Editing an antibody against a ketosteroid isomerase-like protein

A histidine, the only one in the site, sat on a loop leading into a strand of our target, a ketosteroid isomerase-like protein from Actinomycetota. The surface around it mixed acidic side chains with hydrophobic ones, and the binder facing it was an antibody Fv.

The target sequence was: MATIPADRTDPDVALVLACYEAYARGDIDAAVAALHPDVEWIEPEEFPGGGRRTGPAAVAQYLRDSHALWRELTSEPTPYRRGEEIVIVHRIHGRLADGTPHEMTAADVFTLRHGRVVRMHAYADPADVL

The starting design was: VH: QVQLQESGPGLVKPSETLSLTCTVSGFSLKWMGLHWVRQAPGKGLEWLGVIYNEGETVYNTPFTSRLTISVDTSKNQFSLKLSSVTAADTAVYYCARQSFFLLTHWGQGTLVTVSS VL: EIVLTQSPDFQSVTPKEKVTITCRASQSVLFLLHWYQQKPDQSPKLLIKHGSSPFSGIPSRFSGSGSGTDFTLTINSLEAEDAATYYCQQALSYPLTFGQGTKLEIK

Here is the predicted structure of the unmutated complex.
Amino acid sequence: MATIPADRTDPDVALVLACYEAYARGDIDAAVAALHPDVEWIEPEEFPGGGRRTGPAAVAQYLRDSHALWRELTSEPTPYRRGEEIVIVHRIHGRLADGTPHEMTAADVFTLRHGRVVRMHAYADPADVL
Amino acid sequence: QVQLQESGPGLVKPSETLSLTCTVSGFSLKWMGLHWVRQAPGKGLEWLGVIYNEGETVYNTPFTSRLTISVDTSKNQFSLKLSSVTAADTAVYYCARQSFFLLTHWGQGTLVTVSS
Amino acid sequence: EIVLTQSPDFQSVTPKEKVTITCRASQSVLFLLHWYQQKPDQSPKLLIKHGSSPFSGIPSRFSGSGSGTDFTLTINSLEAEDAATYYCQQALSYPLTFGQGTKLEIK
Repeated sequence: MATIPADRTDPDVALVLACYEAYARGDIDAAVAALHPDVEWIEPEEFPGGGRRTGPAAVAQYLRDSHALWRELTSEPTPYRRGEEIVIVHRIHGRLADGTPHEMTAADVFTLRHGRVVRMHAYADPADVL
Repeated sequence: QVQLQESGPGLVKPSETLSLTCTVSGFSLKWMGLHWVRQAPGKGLEWLGVIYNEGETVYNTPFTSRLTISVDTSKNQFSLKLSSVTAADTAVYYCARQSFFLLTHWGQGTLVTVSS
Repeated sequence: EIVLTQSPDFQSVTPKEKVTITCRASQSVLFLLHWYQQKPDQSPKLLIKHGSSPFSGIPSRFSGSGSGTDFTLTINSLEAEDAATYYCQQALSYPLTFGQGTKLEIK
């Protein structure tokens, strides 16, 4: 199944993109609002707090910790479709807490069921997904 | 199977330009920070600089006037040029891939000797 | 620039001993402190990330602790293959900086 640019009017794509917008402004409660109670959330080991976690509360804490690394943060998500999965190539750039400029990009693969995120698996290299 | 491999001349004359290439495989140059680090014989590690996607660079302060880091995504290569070299630039030069806050994969290193 | 100072510079140790190496930063680096192992004629290898988290494939005898300015690498029950130079590295601020290194020699 090929990975293609997503239709942003797709309700599931719009939902996922809204979560990134909420994250970027620091509204973590809004960022996790669409997560299924049993959501599986997998981050690369390379990132602080990497590994597997379950449930919106654990994800919210991870996202607060991640967001707190940045003094200034610009989030640039680009959505793709791969079958039923939504792939977000997420570029983040700005300044870390000490003012140092920094930039990173990952690919976040989302699985939704009935308008809820049931799984997110982030990859350190977007080429592994695209 | 991320791999990085440095290449270039092992001997450079004083006042000339040291030029090295890092050839990479197993990841895309598009999304990763790519670093150069060197180690003089018997000495510690010294960070030289980084290049990000779209060509943004940050150089260590002592090298800002002499160092150029560049990338050629069509060849899966990034490069280091250090001008006006002296014996103090004799070192093993490493390229390394950044993932988030980590230098996760390093090349094998290549020794460059600056001598007449 | 953040200066990292390791202690000791050199240590000769017996197999099976516990080894402790310290790294002090001139200012807080939060948890963005990493430890590398470098064997003779080899490139550095990441051991411990983010102060305390072993990288994938690292033997369980290696552990890290600390945050802020004071960090420790511990090798429980040293093995002969652990003879190497160990470096701490901070990733909070450019320029990225390394400690001066700690060389371990096995008796």

All structures and binding changes here were computed predictions, not measurements. I will mark the antibody's residues HC for the heavy chain and LC for the light chain, numbered sequentially along each. The baseline always means the best design up to that point.

At the start, HC Phe100 and Phe101 in CDR-H3 lay between the target's Glu46 loop and the stretch carrying His102 and Met104. CDR-H1 met target Asp125 and Pro126, and CDR-H2 faced target Glu103. CDR-L2 gathered around target Glu45, while CDR-L3 reached target Asp98 and Thr100.

The first design carried HC G33P/V58I, and for binding the target, the pair was predicted to be highly beneficial. Neither position, in CDR-H1 and CDR-H2 respectively, held a consistent contact before or after. Elsewhere, LC Leu92 gained a backbone hydrogen bond to target His102, while HC Phe100 lost target Ala106 and HC Phe101 lost target Pro48 and Leu69. These shifts hardly explain so large a gain. Proline in place of flexible glycine may have steadied the loop, but the edits were not tried separately. Both entered the baseline.

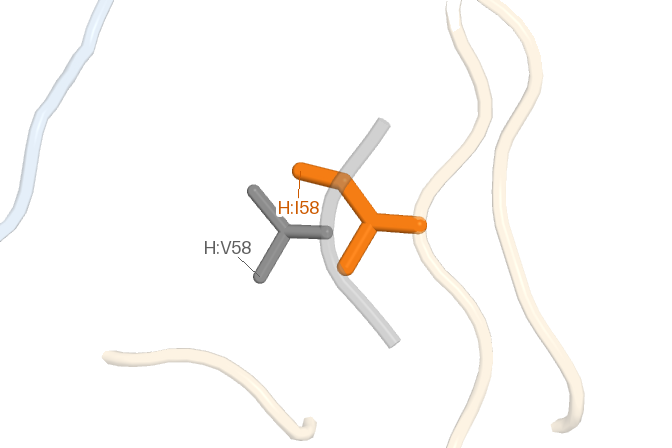
HC V58I is shown with the old side chain in gray and the new one in orange, with no target residue, blue in these views, near enough to draw. Each close-up shows one of several predicted models, with close polar atoms joined by dashes; the text follows the consensus of the predictions, so the two can differ.

With HC S28T and LC L32H, predicted binding strength seemed far lower than for the baseline. HC Ser28 in CDR-H1 had made a backbone hydrogen bond to target Asp125, and LC Leu32 in CDR-L1 had grazed target Leu96. The variant could not be placed reliably on the target, so its contacts were unknown. A polar histidine may have suited that hydrophobic neighbor poorly, or branched threonine may have disturbed CDR-H1. Neither edit was kept.

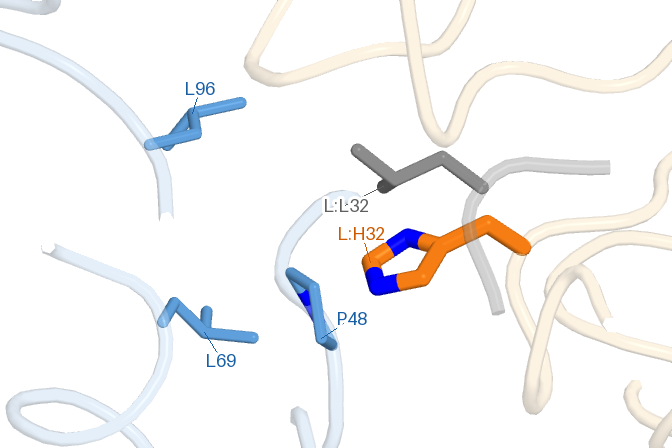
LC L32H is shown with target Pro48, Leu69 and Leu96.

HC F100G, within CDR-H3, was predicted to favor binding. The phenylalanine had rested against target Glu46, Phe47 and Met104, whereas glycine only skimmed these and His102. The hydrogen bond from LC Leu92 disappeared, but HC Gln98 now bonded to the backbone of target Glu103, HC Ile58 reached target Pro101, and HC Phe101 recovered target Pro48. Removing the ring, or freeing the backbone, probably let the neighbors settle differently. A side chain could evidently be well packed and still dispensable. This design became the baseline.

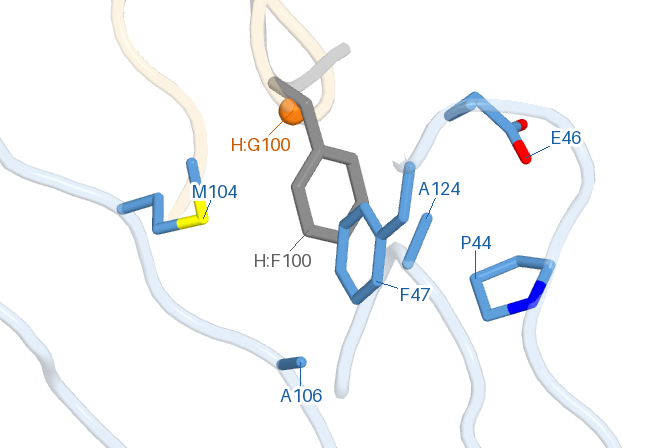
HC F100G is shown with target Pro44, Glu46, Phe47, Met104, Ala106 and Ala124.

As far as modelled binding went, LC F31Q/H50I was detrimental. LC Phe31 in CDR-L1 had covered target Pro48 and Leu69, and glutamine found no lasting contact on that hydrophobic patch. In CDR-L2, isoleucine preserved the packing of LC His50 against target Phe47 and Pro48, but its hydrocarbon side chain could not replace the hydrogen bond to the backbone of target Glu46. Either loss could have mattered, and the baseline stood.

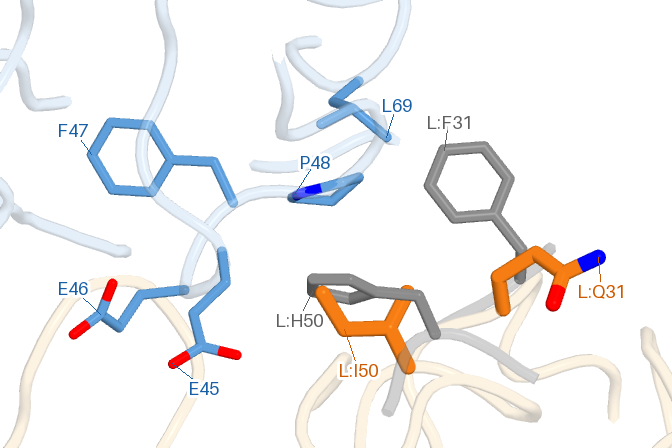
LC F31Q/H50I is shown with target Glu45, Glu46, Phe47, Pro48 and Leu69.

For the design combining HC Y52K/Q98N with LC K49Q, computed binding strength fell far below the baseline. HC Tyr52 in CDR-H2 had leaned on target Glu103, and HC Gln98 had bonded to that residue's backbone. LC Lys49, a framework residue, had lain against target Glu45 and bonded to its backbone. No trustworthy arrangement emerged for the new complex. Shorter side chains at HC 98 and LC 49 might have left those bonds out of reach, though no single edit could be blamed. All were dropped.

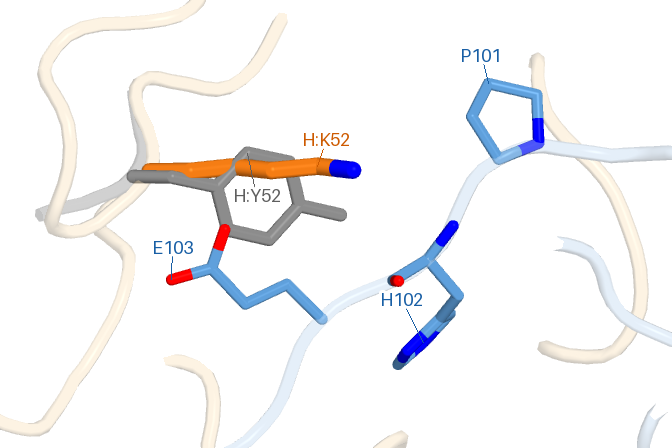
HC Y52K, overlaid on the earlier design's pose, is shown with target Pro101, His102 and Glu103.

HC L29P/Y52T/N53T favored binding in the prediction. HC Asn53 had only brushed target Arg91 and Glu103, but threonine packed against Glu103 and formed both backbone and side-chain hydrogen bonds with it. HC Thr52 largely gave up the tyrosine's contact with that glutamate, and HC 29 in CDR-H1 had no stable contact in either form.

Around them, HC Pro33 came against target Glu103, and HC Glu54 formed a salt bridge with target Arg91. The close approach of like charges between HC Glu56 and target Glu103 went away, as did the HC Ser28 bond to target Asp125 and the HC Met32 contact with target Ala124. A small hydroxyl-bearing residue is a natural partner for a carboxylate, so a better fit around Glu103 seemed a likely explanation. The edits went forward together.

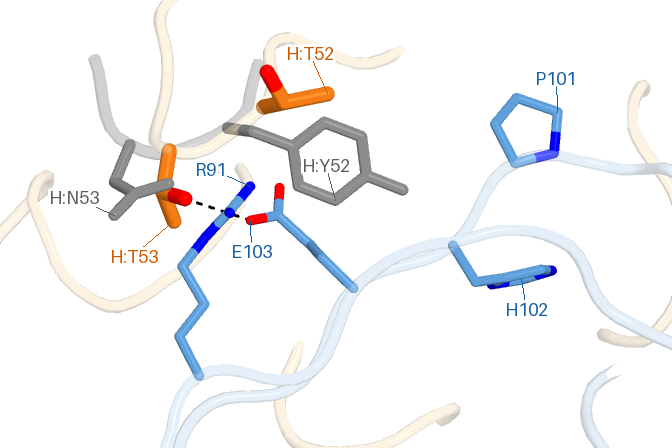
HC Y52T/N53T is shown with target Arg91, Pro101, His102 and Glu103.

For binding the target, HC M32F/E54S/G100F was predicted to be about neutral. HC Phe32 lay against target Asp125, as methionine had, while HC Ser54 gave up the salt bridge to target Arg91. The restored HC Phe100 packed broadly, including on target Phe47, Met104 and Ala124, and made a backbone hydrogen bond to His102. Meanwhile, HC Pro33 lost target Glu103 and HC Ser99 lost target Glu46. Gains and losses may have cancelled, so the ring could not be called harmful in every setting. The baseline was unchanged.

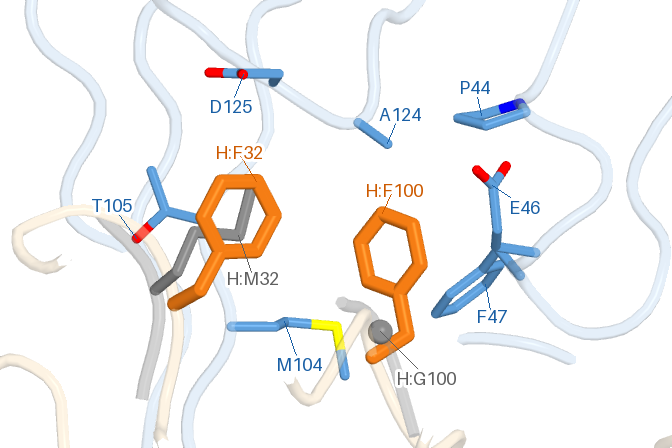
HC M32F/G100F is shown with target Pro44, Glu46, Phe47, Met104, Thr105, Ala124 and Asp125.

Expected binding strength for LC S56Y/A91H seemed level with the baseline. In CDR-L2, tyrosine exchanged the serine's backbone hydrogen bond to target Glu45 for packing on Glu45 and Glu46 and a hydrogen bond to Glu46. In CDR-L3, LC His91 stayed at the fringe of target His102, like the alanine before it. LC Tyr94 gained target Pro101, but LC Phe55 lost target Glu45. The larger side chains apparently just redistributed contacts, and they were not retained.

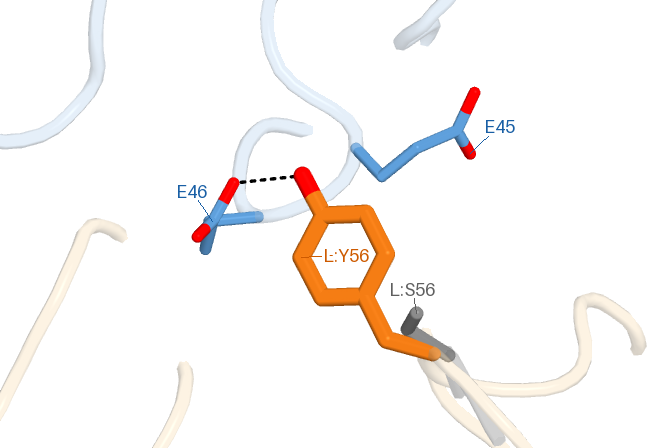
LC S56Y is shown with target Glu45 and Glu46.

LC F55R, within CDR-L2, had a neutral influence on predicted binding. The phenylalanine had pressed against target Glu45, whereas arginine scarcely reached it and formed no salt bridge despite its opposite charge. HC Ser99 also lost its contact with target Glu46. The ring seemed replaceable, but the swap offered no advantage and was set aside.

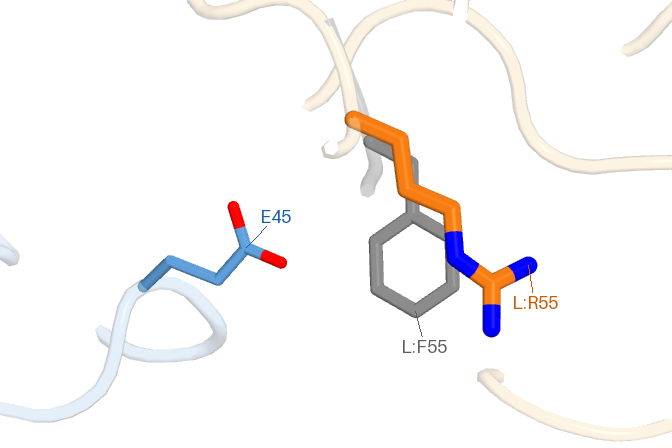
LC F55R is shown with target Glu45.

As for LC P54A, its computed effect on binding was neutral. Proline and alanine alike made only glancing contact with target Glu45, which suggested that this part of CDR-L2 did not depend on proline's rigidity. The baseline kept its proline.

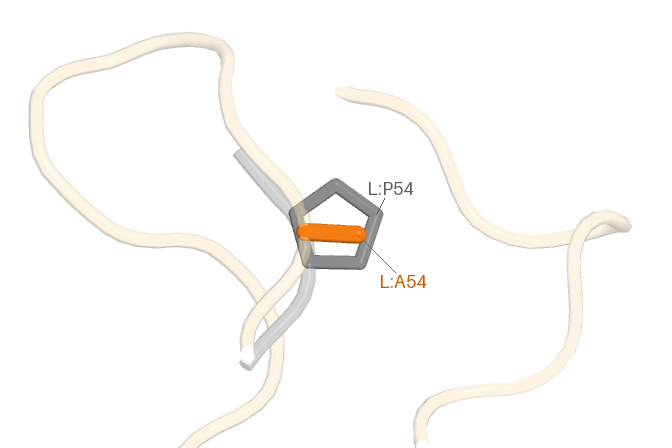
LC P54A is shown with no target residue near enough to draw.

With HC S99T/F101M and LC L30V, modelled binding strength appeared about equal to the baseline. HC Thr99 kept the serine's contact with target Glu46 and added Ala124. HC Met101 held on to target Leu96 and Met104 but lacked the phenylalanine's packing on Pro48 and His102. In CDR-L1, valine lost the leucine's faint touch on target Leu69. A flexible hydrophobic side chain may have done much of the ring's work, or the threonine may have compensated. None of these edits went forward.

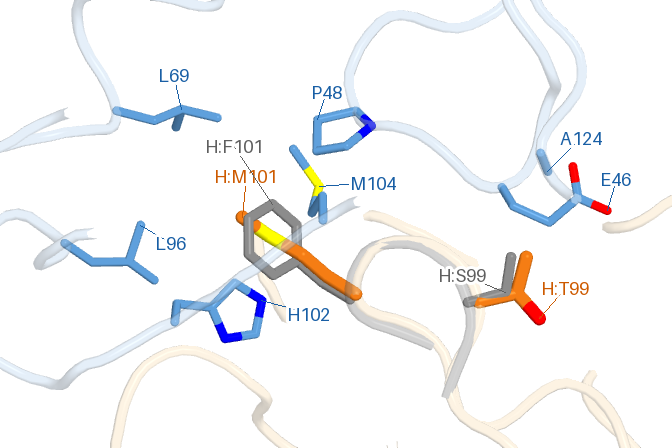
HC S99T/F101M is shown with target Glu46, Pro48, Leu69, Leu96, His102, Met104 and Ala124.

HC M32F/R97K together with LC Y94S was predicted to favor binding. HC Phe32 extended the methionine's contact with target Asp125 to Ala124. In CDR-H3, HC Arg97 had formed a salt bridge with target Asp125, while lysine made no regular contact. In CDR-L3, serine kept the tyrosine's packing and backbone hydrogen bond at target Thr100 but released His102.

Elsewhere, HC Ile58 regained target Pro101 and HC Gln98 regained the backbone of target Glu103, while LC Phe31 slipped off target Pro48. Trimming two large side chains perhaps allowed a closer fit along that stretch. HC M32F had already appeared in a neutral combination, so it could not simply take the credit. The whole set joined the baseline.

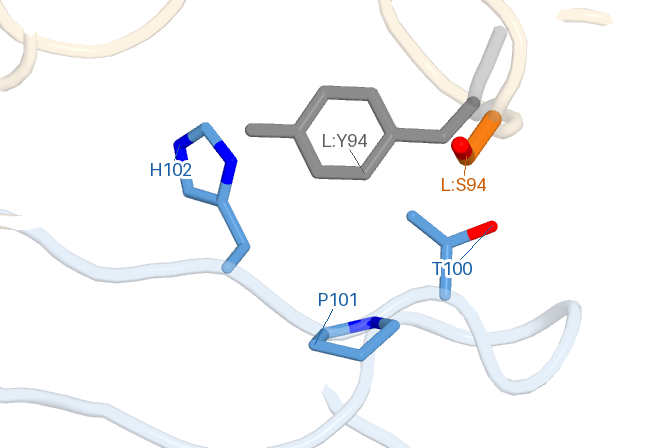
LC Y94S is shown with target Thr100, Pro101 and His102.

As far as predicted binding went, HC G26Y/F32P with LC F55V was severely detrimental. HC Gly26 had been just within reach of target Asp125, HC Phe32 had covered target Ala124 and Asp125, and LC Phe55 had met target Glu45. The variant's position on the target was too uncertain to read contacts from. Replacing a glycine and introducing a proline could both have reshaped CDR-H1, although the valine may also have contributed. The edits were discarded.

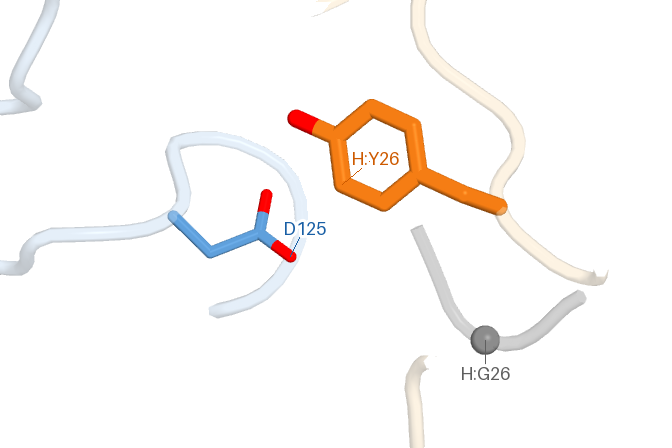
HC G26Y, overlaid on the earlier design's pose, is shown with target Asp125.

Predicted binding strength for LC S56K seemed level with the baseline. Lysine preserved the serine's backbone hydrogen bond to target Glu45, packed against that residue, and added a salt bridge to target Glu46. Surface charge pairs often repay little more than the cost of shedding water and ordering a long side chain, which may have been the case here. The serine stayed.

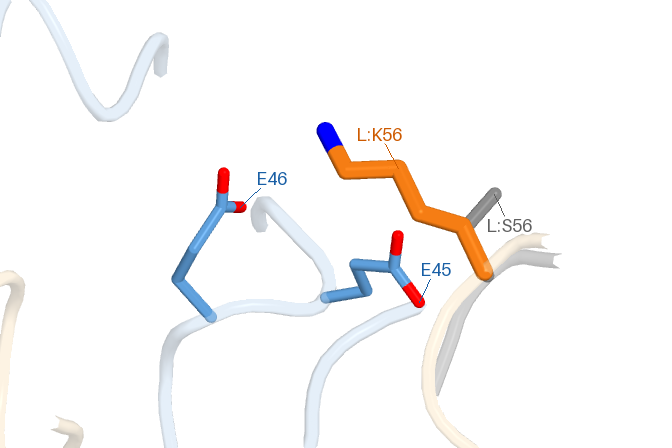
LC S56K is shown with target Glu45 and Glu46.

The best design overall therefore carried HC L29P/M32F/G33P/Y52T/N53T/V58I/R97K/F100G and LC Y94S. It was predicted to bind far better than the start, and its interface was modelled with confidence.

Its sequence was: VH: QVQLQESGPGLVKPSETLSLTCTVSGFSPKWFPLHWVRQAPGKGLEWLGVITTEGETIYNTPFTSRLTISVDTSKNQFSLKLSSVTAADTAVYYCAKQSGFLLTHWGQGTLVTVSS VL: EIVLTQSPDFQSVTPKEKVTITCRASQSVLFLLHWYQQKPDQSPKLLIKHGSSPFSGIPSRFSGSGSGTDFTLTINSLEAEDAATYYCQQALSSPLTFGQGTKLEIK

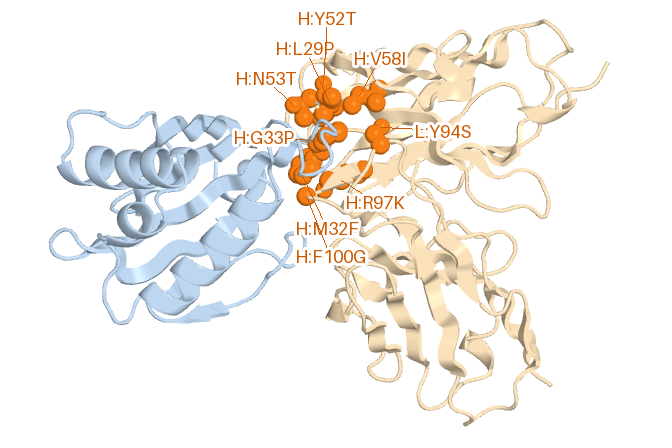
The whole final complex is shown with the target in pale blue, the binder in pale orange, and the side chains that differ from the start as orange spheres.

So what did this target want from a binder? The predictions favored hydrogen bonding along target His102 and Glu103, supplied by threonine at HC 53, glutamine at HC 98 and the backbone at HC 100, where glycine was enough. Beside these, HC Glu54 paired with target Arg91. They also favored a large hydrophobic residue at HC 101 against target Leu96 and Met104, and a CDR-H1 with aromatic Trp31 and Phe32 over the target's Ala124 to Ala127 stretch, followed by Pro33. On the light chain, the preferred designs kept an aromatic at LC 31 and the hydrogen bonds from LC Lys49 and His50 to the backbone of target Glu45 and Glu46.

The predictions gave no reward for extra positive charge at LC 55 or 56, or for added bulk in itself. They disfavored combinations that replaced the side chains bonding to the target's backbone, made LC 31 or 32 polar, or put tyrosine at HC 26 and proline at HC 32, though each of those warnings came from edits made in groups.